# A nanobody against a mycobacteriophage gene 61 protein

A tryptophan on a helix marks our site on the target, the gene 61 protein of a Mycobacterium phage. Our binder is a nanobody. All structures and binding effects here are computed rather than measured, and may be mistaken.

Target sequence: MRRVLITGSRVWKDRTTVWDALADELHRSPYGLVVVHGGARGADDIADRWAWGMRQEGFNVTPELHRADWEWHGKKAGVLRNIEMVRAGADVCLAFPLGRSVGTRHCMREAQKAGIPVINFGDKP

Starting binder: QLQLVESGGGLVQAGGSMRLSCAASRNVPFFNMGWHRQAPGKQRELVAKIVWKFIKYADSVKGRFTISRDNTKNTVYLQMNSLKVEDTAVYYCAAIMIYETELYWGQGTQVTVSS

Computed backbone of the complex, before any changes:
């Protein structure tokens, strides 16, 4: 199955952009998708809702959640979660940054370092 | 409250064509939207639906029916070609909107295919 890593702003609102990007990846994958995300608000939540909705409609789409452990890791939790998601592997990273989006751009950089193609649908650096 | 309004039904000879339309009362993206039908004495069955940019057809209509959408008007269409007597039914529009889980139904439109 094709693995799609989602990263993006916690204040991303445009569901259509996220869902169109995911639909394009599903069109490229006859065997289905795994939607990998960090469980945050915004882009992650939008992607998660799409994944569950498609699954309910009988499509082979599976959400894969990687929550940050803020209680155990404190300020480093977001960075460590991003590293974990990249290590789990992905065929493409779909990014939805707004403004500075430090966490999102960190995930994008980690994906790029791991050889994962990054497609940026949000604000440029 | 969402309302779905079907149009385009009527009488047609076998082998003929007909196009159904369904308009939604709100201009909000749908998650899915499509058509079901109920023949006399039968259970309501899926005919075709659009689930975000993907289409599903019942096996009995593949190659003969085409579903399409005009997103600028929140309208979905069912083009029915090579109609058979077995296609005779009340056709219902159904939808789930992007932010909702409730399935909405139209009132239905009669399609009668004569031999």
């Amino acid at each position: 199955m094709r693995r799609v890593l989602i990263t993006g702003s916690r204040v991303w609102k445009d569901r259509t952009t996220v869902w169109d990007a995911l639909a394009d990846e599903l069109h490229r994958s006859p065997y289905g998708l795994v939607v990998v995300h960090g469980g945050a608000r915004g882009a992650d939540d939008i992607a998660d809702r799409w994944a569950w909705g498609m699954r309910q409609e009988g499509f082979n789409v599976t959400p894969e959640l990687h929550r940050a452990d803020w209680e155990w890791h404190g300020k480093k939790a977001g960075v460590l979660r991003n590293i974990e998601m990249v290590r789990a592997g992905a065929d493409v990273c779909l990014a939805f940054p707004l403004g500075r989006s430090v966490g999102t751009r960190h995930c994008m950089r980690e994906a790029q370092k791991a050889g994962i193609p990054v497609i940026n649908f949000g604000d440029k650096p | 409250q969402l309302q779905l309004v079907e149009s385009g039904g009527g009488l047609v000879q076998a082998g003929g064509s007909m196009r159904l339309s369904c308009a939604a009362s709100r201009n909000v993206p749908f998650f899915n939207m499509g058509w079901h039908r109920q023949a006399p004495g039968k259970q309501r069955e899926l005919v075709a639906k659009i689930v975000w940019k993907f289409i599903k057809y019942a096996d009995s209509v593949k190659g003969r029916f085409t579903i399409s959408r005009d997103n600028t008007k929140n309208t979905v269409y069912l083009q029915m070609n090579s109609l058979k007597v077995e296609d005779t039914a009340v056709y219902y529009c159904a939808a789930i909107m992007i932010y909702e889980t409730e399935l909405y139904w139209g009132q239905g439109t009669q399609v009668t295919v004569s031999s």

Numbering is sequential along each chain and follows no antibody scheme. Mutations are always in the binder.

That tryptophan is target W19, and at the start all three binding loops meet it: CDR1 through F31, CDR2 through W52 and CDR3 through I98. The target also offers nonpolar L26, M54 and F59, and charged R15, D20 and E57. The starting design is our first running best.

## The loops against the target's helices

Q: Is F31→I with I98→L predicted to strengthen or weaken binding?

A: It is predicted to weaken it. Binder F31 lies against target W19, G53 and M54, whereas the smaller isoleucine finds no lasting partner. Binder L98 keeps target W19 but trades R15 for G53, and hydrogen bonds rearrange elsewhere. Losing the ring may matter, but this pair cannot separate the two mutations.

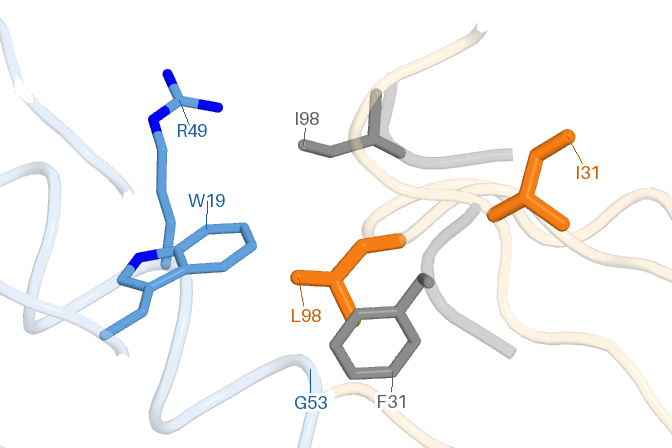
F31→I and I98→L near target W19, R49 and G53, with old side chains in gray laid onto the new pose, new ones in orange and target residues in blue. Throughout, dashed lines are the polar contacts of just the one model drawn; only those that persist from model to model count as bonds in the text.

Q: Can you tell me whether Y99→D binds more tightly or more loosely than the running best?

A: Neither; it is predicted to bind about as well. The tyrosine rests against target R15, while aspartate forms a salt bridge with it and touches target W19 and R49. Binder N32 loses its hydrogen bond to target E57, perhaps offsetting the gain.

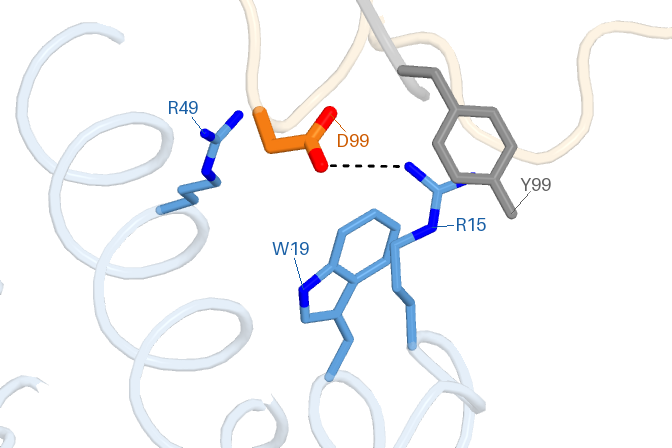
Y99→D beside target R15, W19 and R49.

Q: Would F54→T make binding weaker or stronger?

A: Much weaker, by prediction. The phenylalanine nestles among target A23, L26, H27, M54 and F59, a largely nonpolar patch that small, polar threonine probably covers poorly. The mutant cannot be placed reliably, so its contacts are unknown.

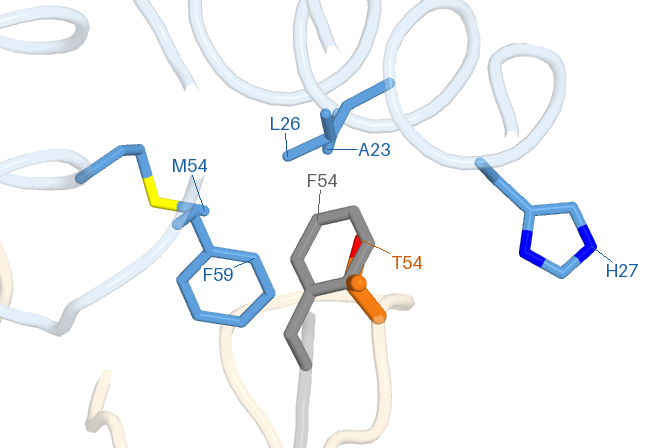
F54→T with target A23, L26, H27, M54 and F59.

Q: Would passing over N32→F with Y99→D mean missing a better binder?

A: Yes, predicted binding improves greatly, and both mutations enter the running best. Binder position 32 exchanges a hydrogen bond to target E57 for a ring against G53, M54, E57 and F59. Binder D99 again pairs with target R15, while binder K53 loses its salt bridge to target D20. Since Y99→D alone is neutral, nonpolar burial by F32 probably drives the gain, though the two may cooperate.

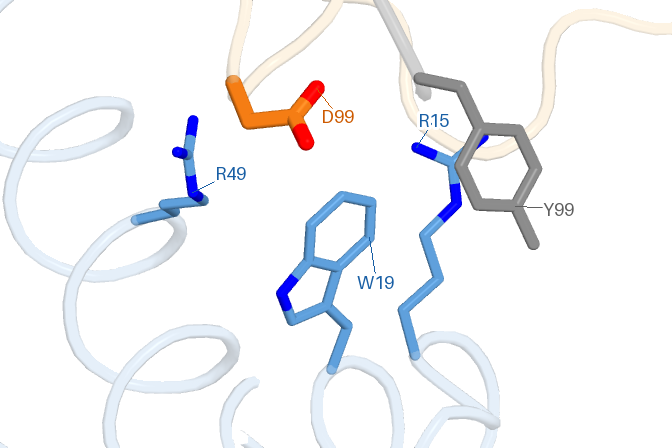
Y99→D in the double mutant, with target R15, W19 and R49.

## Around target R15 and E57

Q: Is M97→E likely to harm binding?

A: No, it is predicted to be neutral. Methionine's contact with target W19 gives way to a salt bridge with target R15. Binder D99 already pairs with that arginine, so another acid may add little.

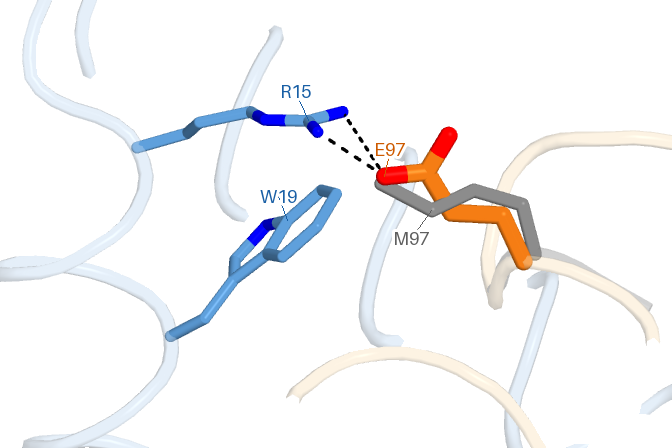
M97→E near target R15 and W19.

Q: Does K56→V give the target a stronger partner than the running best?

A: No, an equivalent one in the prediction. Lysine lies along target G58 and F59 and hydrogen-bonds to the G58 backbone. Valine keeps only F59, and the pose shifts, bringing binder F31 onto the target in place of F30. Nonpolar contact may make up for the missing bond.

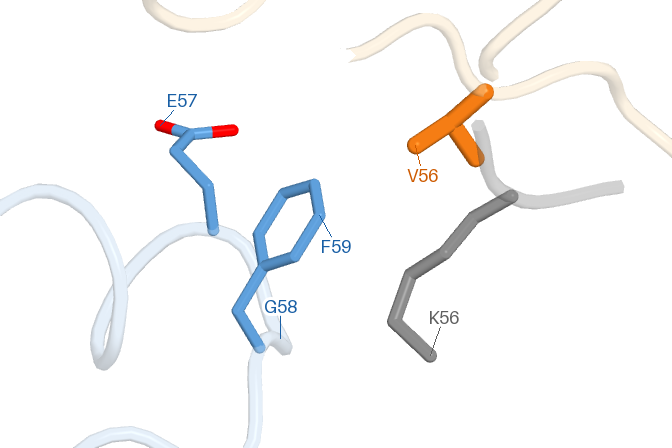
K56→V beside target E57, G58 and F59.

Q: Should we expect F30→H with K49→N to strengthen or weaken binding?

A: The prediction is weaker binding. Histidine keeps the phenylalanine's contacts with target T16 and W19 and adds a hydrogen bond to D20. Asparagine hydrogen-bonds to target E57 but gives up lysine's salt bridge and packing there. Either the lost charge or the more polar ring could be responsible.

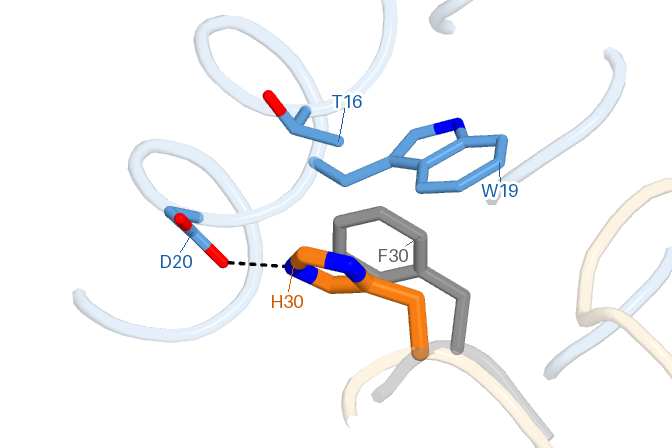
F30→H with target T16, W19 and D20.

Q: Would you say F32→H binds more tightly or more loosely?

A: Neither; computed binding is about the same. Histidine leaves target G53, M54 and F59 but touches and hydrogen-bonds to E57. The pose shifts and binder F31 covers target W19, G53 and M54, which may compensate.

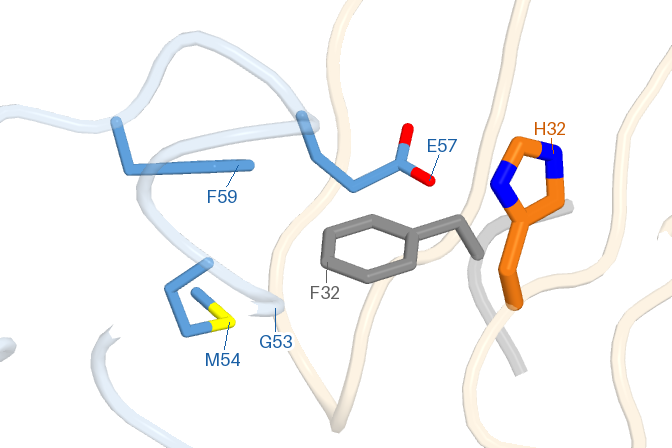
F32→H with target G53, M54, E57 and F59.

## CDR2 and CDR3 on the helical face

Q: Would I98→L on its own bind more weakly than the running best, or more strongly?

A: Far more weakly, by prediction. Isoleucine fits against target W19, W50, G53 and M54. Leucine retains only W19, adding a hydrogen bond from its backbone to target R15 as the pose shifts. The two are the same size, so where the side chain branches seems to matter.

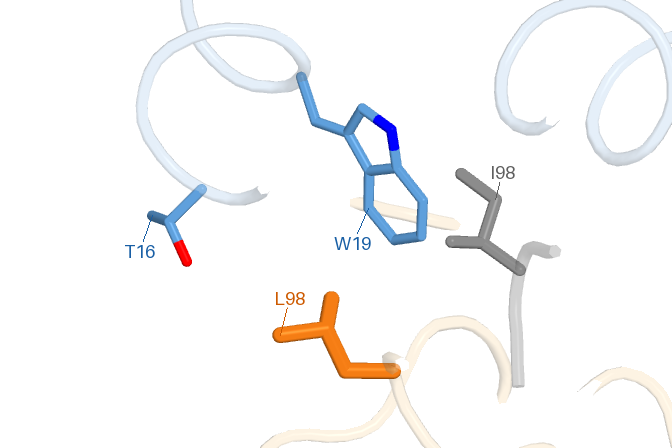
I98→L near target T16 and W19.

Q: If we drop F54→V from the panel, do we miss a better binder?

A: No, predicted binding falls steeply. Valine reaches target L26 and F59 but loses A23, H27 and M54, and a new salt bridge from binder K53 to target D24 does not rescue it. Together with threonine, this suggests the patch needs a large side chain, and being nonpolar is not enough.

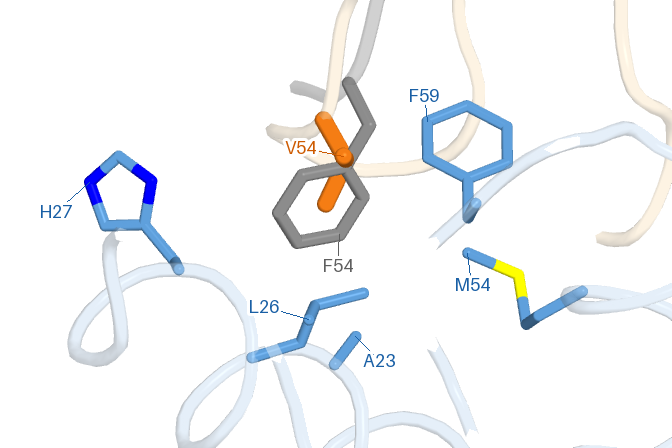
F54→V among target A23, L26, H27, M54 and F59.

Q: Is D99→G likely to be harmful?

A: Yes, it is predicted to hurt binding. Glycine gives up the salt bridge to target R15 and the packing against W19 and R49, and only grazes G53 and Q56. It may also make the loop floppier.

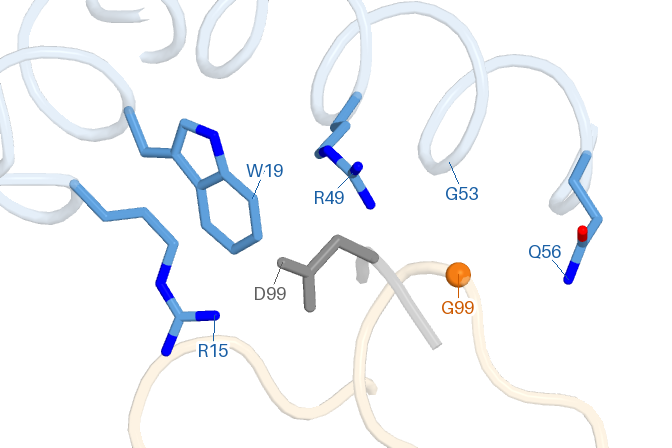
D99→G with target R15, W19, R49, G53 and Q56.

Q: Does W52→Y offer the target a stronger partner?

A: Yes, a slightly stronger one by prediction, and Y52 joins the running best. Tryptophan touches target W19, A23 and W50 and hydrogen-bonds to D20, while tyrosine keeps only A23. The contacts do not explain this small gain.

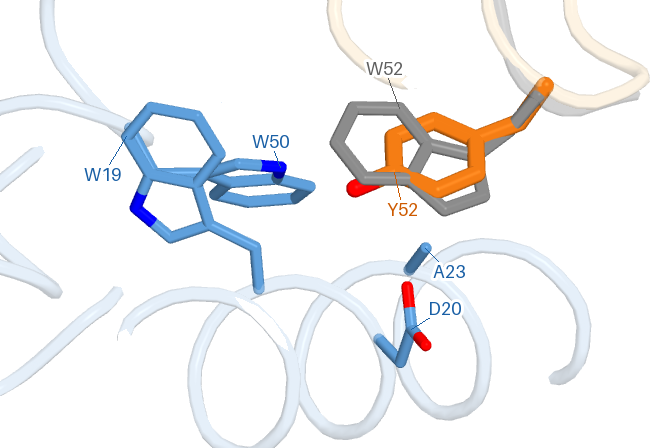
W52→Y with target W19, D20, A23 and W50.

## From the target's G58–F59 loop across to W19

Q: Is K56→N predicted to strengthen or weaken binding?

A: To weaken it greatly, the prediction says. Like valine, asparagine loses target G58, keeps F59 and shifts the pose. Since valine is tolerated, the lost hydrogen bond alone is a poor explanation. A short polar amide may suit target F59 less well, although this mutant also differs in carrying Y52.

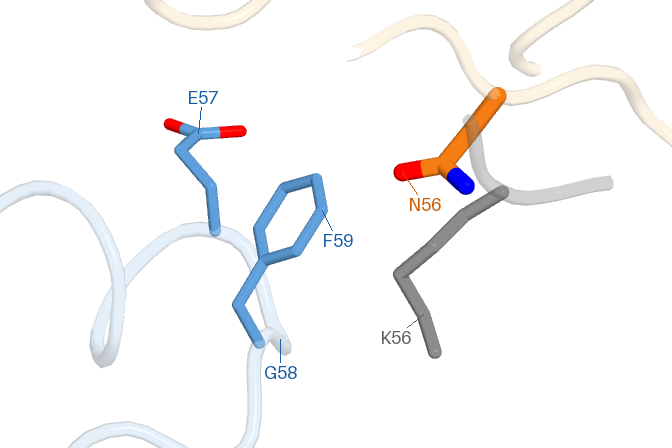
K56→N beside target E57, G58 and F59.

Q: Can you tell me whether M97→L tightens or loosens binding?

A: It is predicted to loosen it greatly. Methionine now only brushes target R15 and W19, and leucine makes no stable contact. Binder F31 replaces F30 on the target, but that also happens in neutral mutants, so the contacts leave this large loss unexplained.

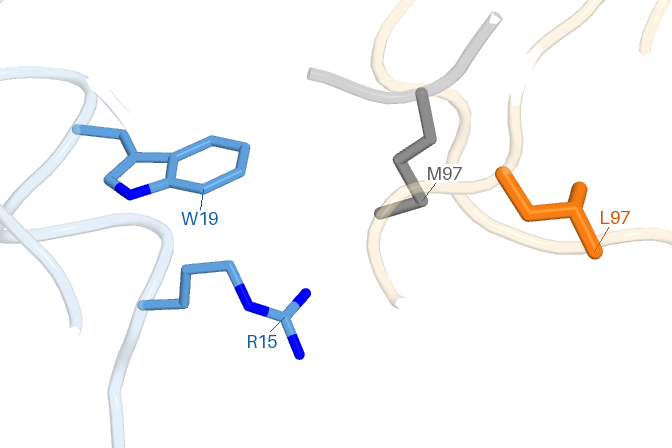
M97→L near target R15 and W19.

Q: Would L103→R be weaker than the running best, or stronger?

A: Stronger, by prediction, and R103 is carried forward. Leucine has no lasting contact with the target, whereas the long, positive arginine forms a salt bridge with target E57. The benefit plausibly comes from adding a charge pair without sacrificing another contact.

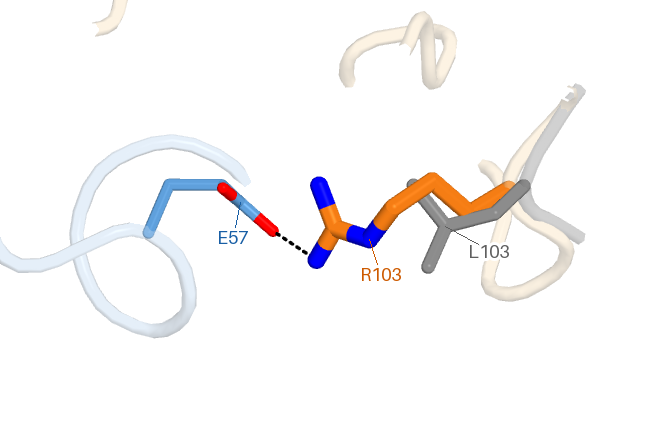
L103→R with target E57.

Q: Would leaving out F30→L with D99→G cost us a better binder?

A: No, predicted binding declines. Leucine keeps target W19 but loses T16, and glycine again gives up the salt bridge to target R15 and the contact with W19. D99→G is unfavorable alone, so it could account for the decline; leucine's share is unknown.

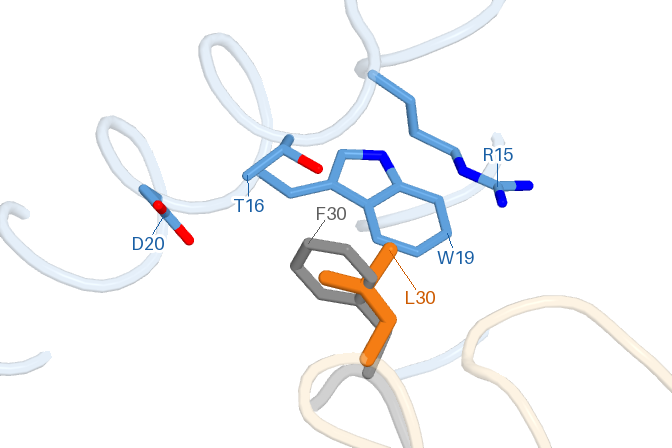
F30→L with target R15, T16, W19 and D20.

Q: Is I96→R with D99→A likely to harm binding?

A: No, the pair is predicted to be neutral. Where isoleucine just skims target E57, arginine forms a salt bridge with it and hydrogen-bonds to the backbone of target G53. Alanine keeps target W19 but loses R15 and R49. A gain may cancel a loss, though neither mutation is tested alone.

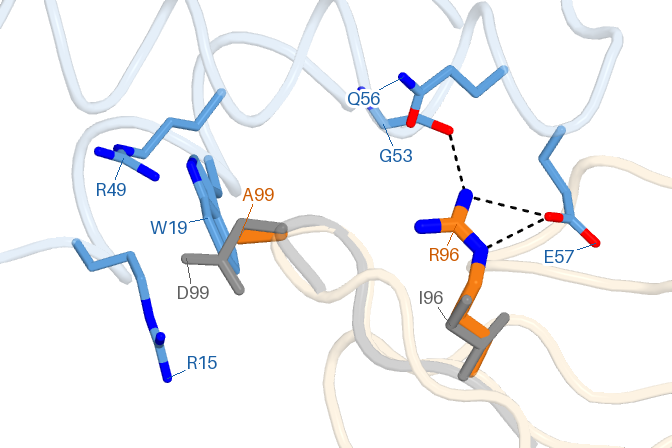
I96→R and D99→A with target R15, W19, R49, G53, Q56 and E57.

## The whole interface

The best design of the series carries N32→F, W52→Y, Y99→D and L103→R. It is predicted to bind far better than the start, and its interface is modelled with confidence.

Final binder: QLQLVESGGGLVQAGGSMRLSCAASRNVPFFFMGWHRQAPGKQRELVAKIVYKFIKYADSVKGRFTISRDNTKNTVYLQMNSLKVEDTAVYYCAAIMIDETERYWGQGTQVTVSS

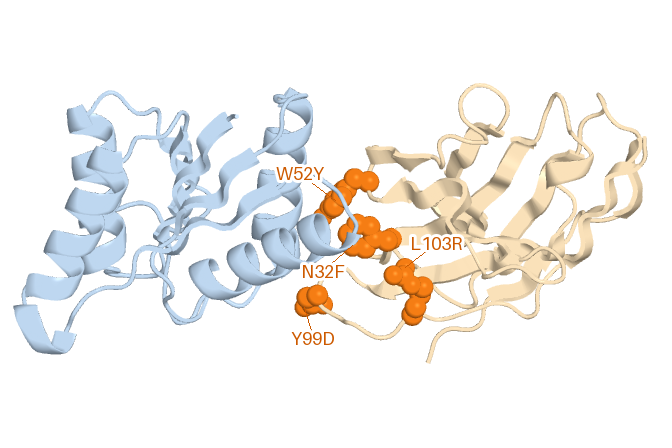
The final complex, with the target in pale blue, the binder in pale orange and side chains that differ from the start as orange spheres.

So what does this target want? The predictions favor well-fitted nonpolar side chains: a large ring at binder position 54 against target A23, L26, H27 and F59, and isoleucine at binder 98 against target W19 and W50. They favor a ring at binder 32 beside target E57, with phenylalanine and histidine about equal, and slightly prefer tyrosine to tryptophan at binder 52.

Around that core they favor complementary charges, with binder K49 and R103 at target E57 and binder D99 at target R15, although tyrosine does as well at 99 in the starting design. Binder 56 appears to need some hydrocarbon against target F59, from lysine or valine.

They argue against small side chains at binder 54, leucine at 97 or 98, asparagine at 56 and glycine at 99. Even a swap that looks conservative can carry a large predicted cost here, and an extra salt bridge does not always pay.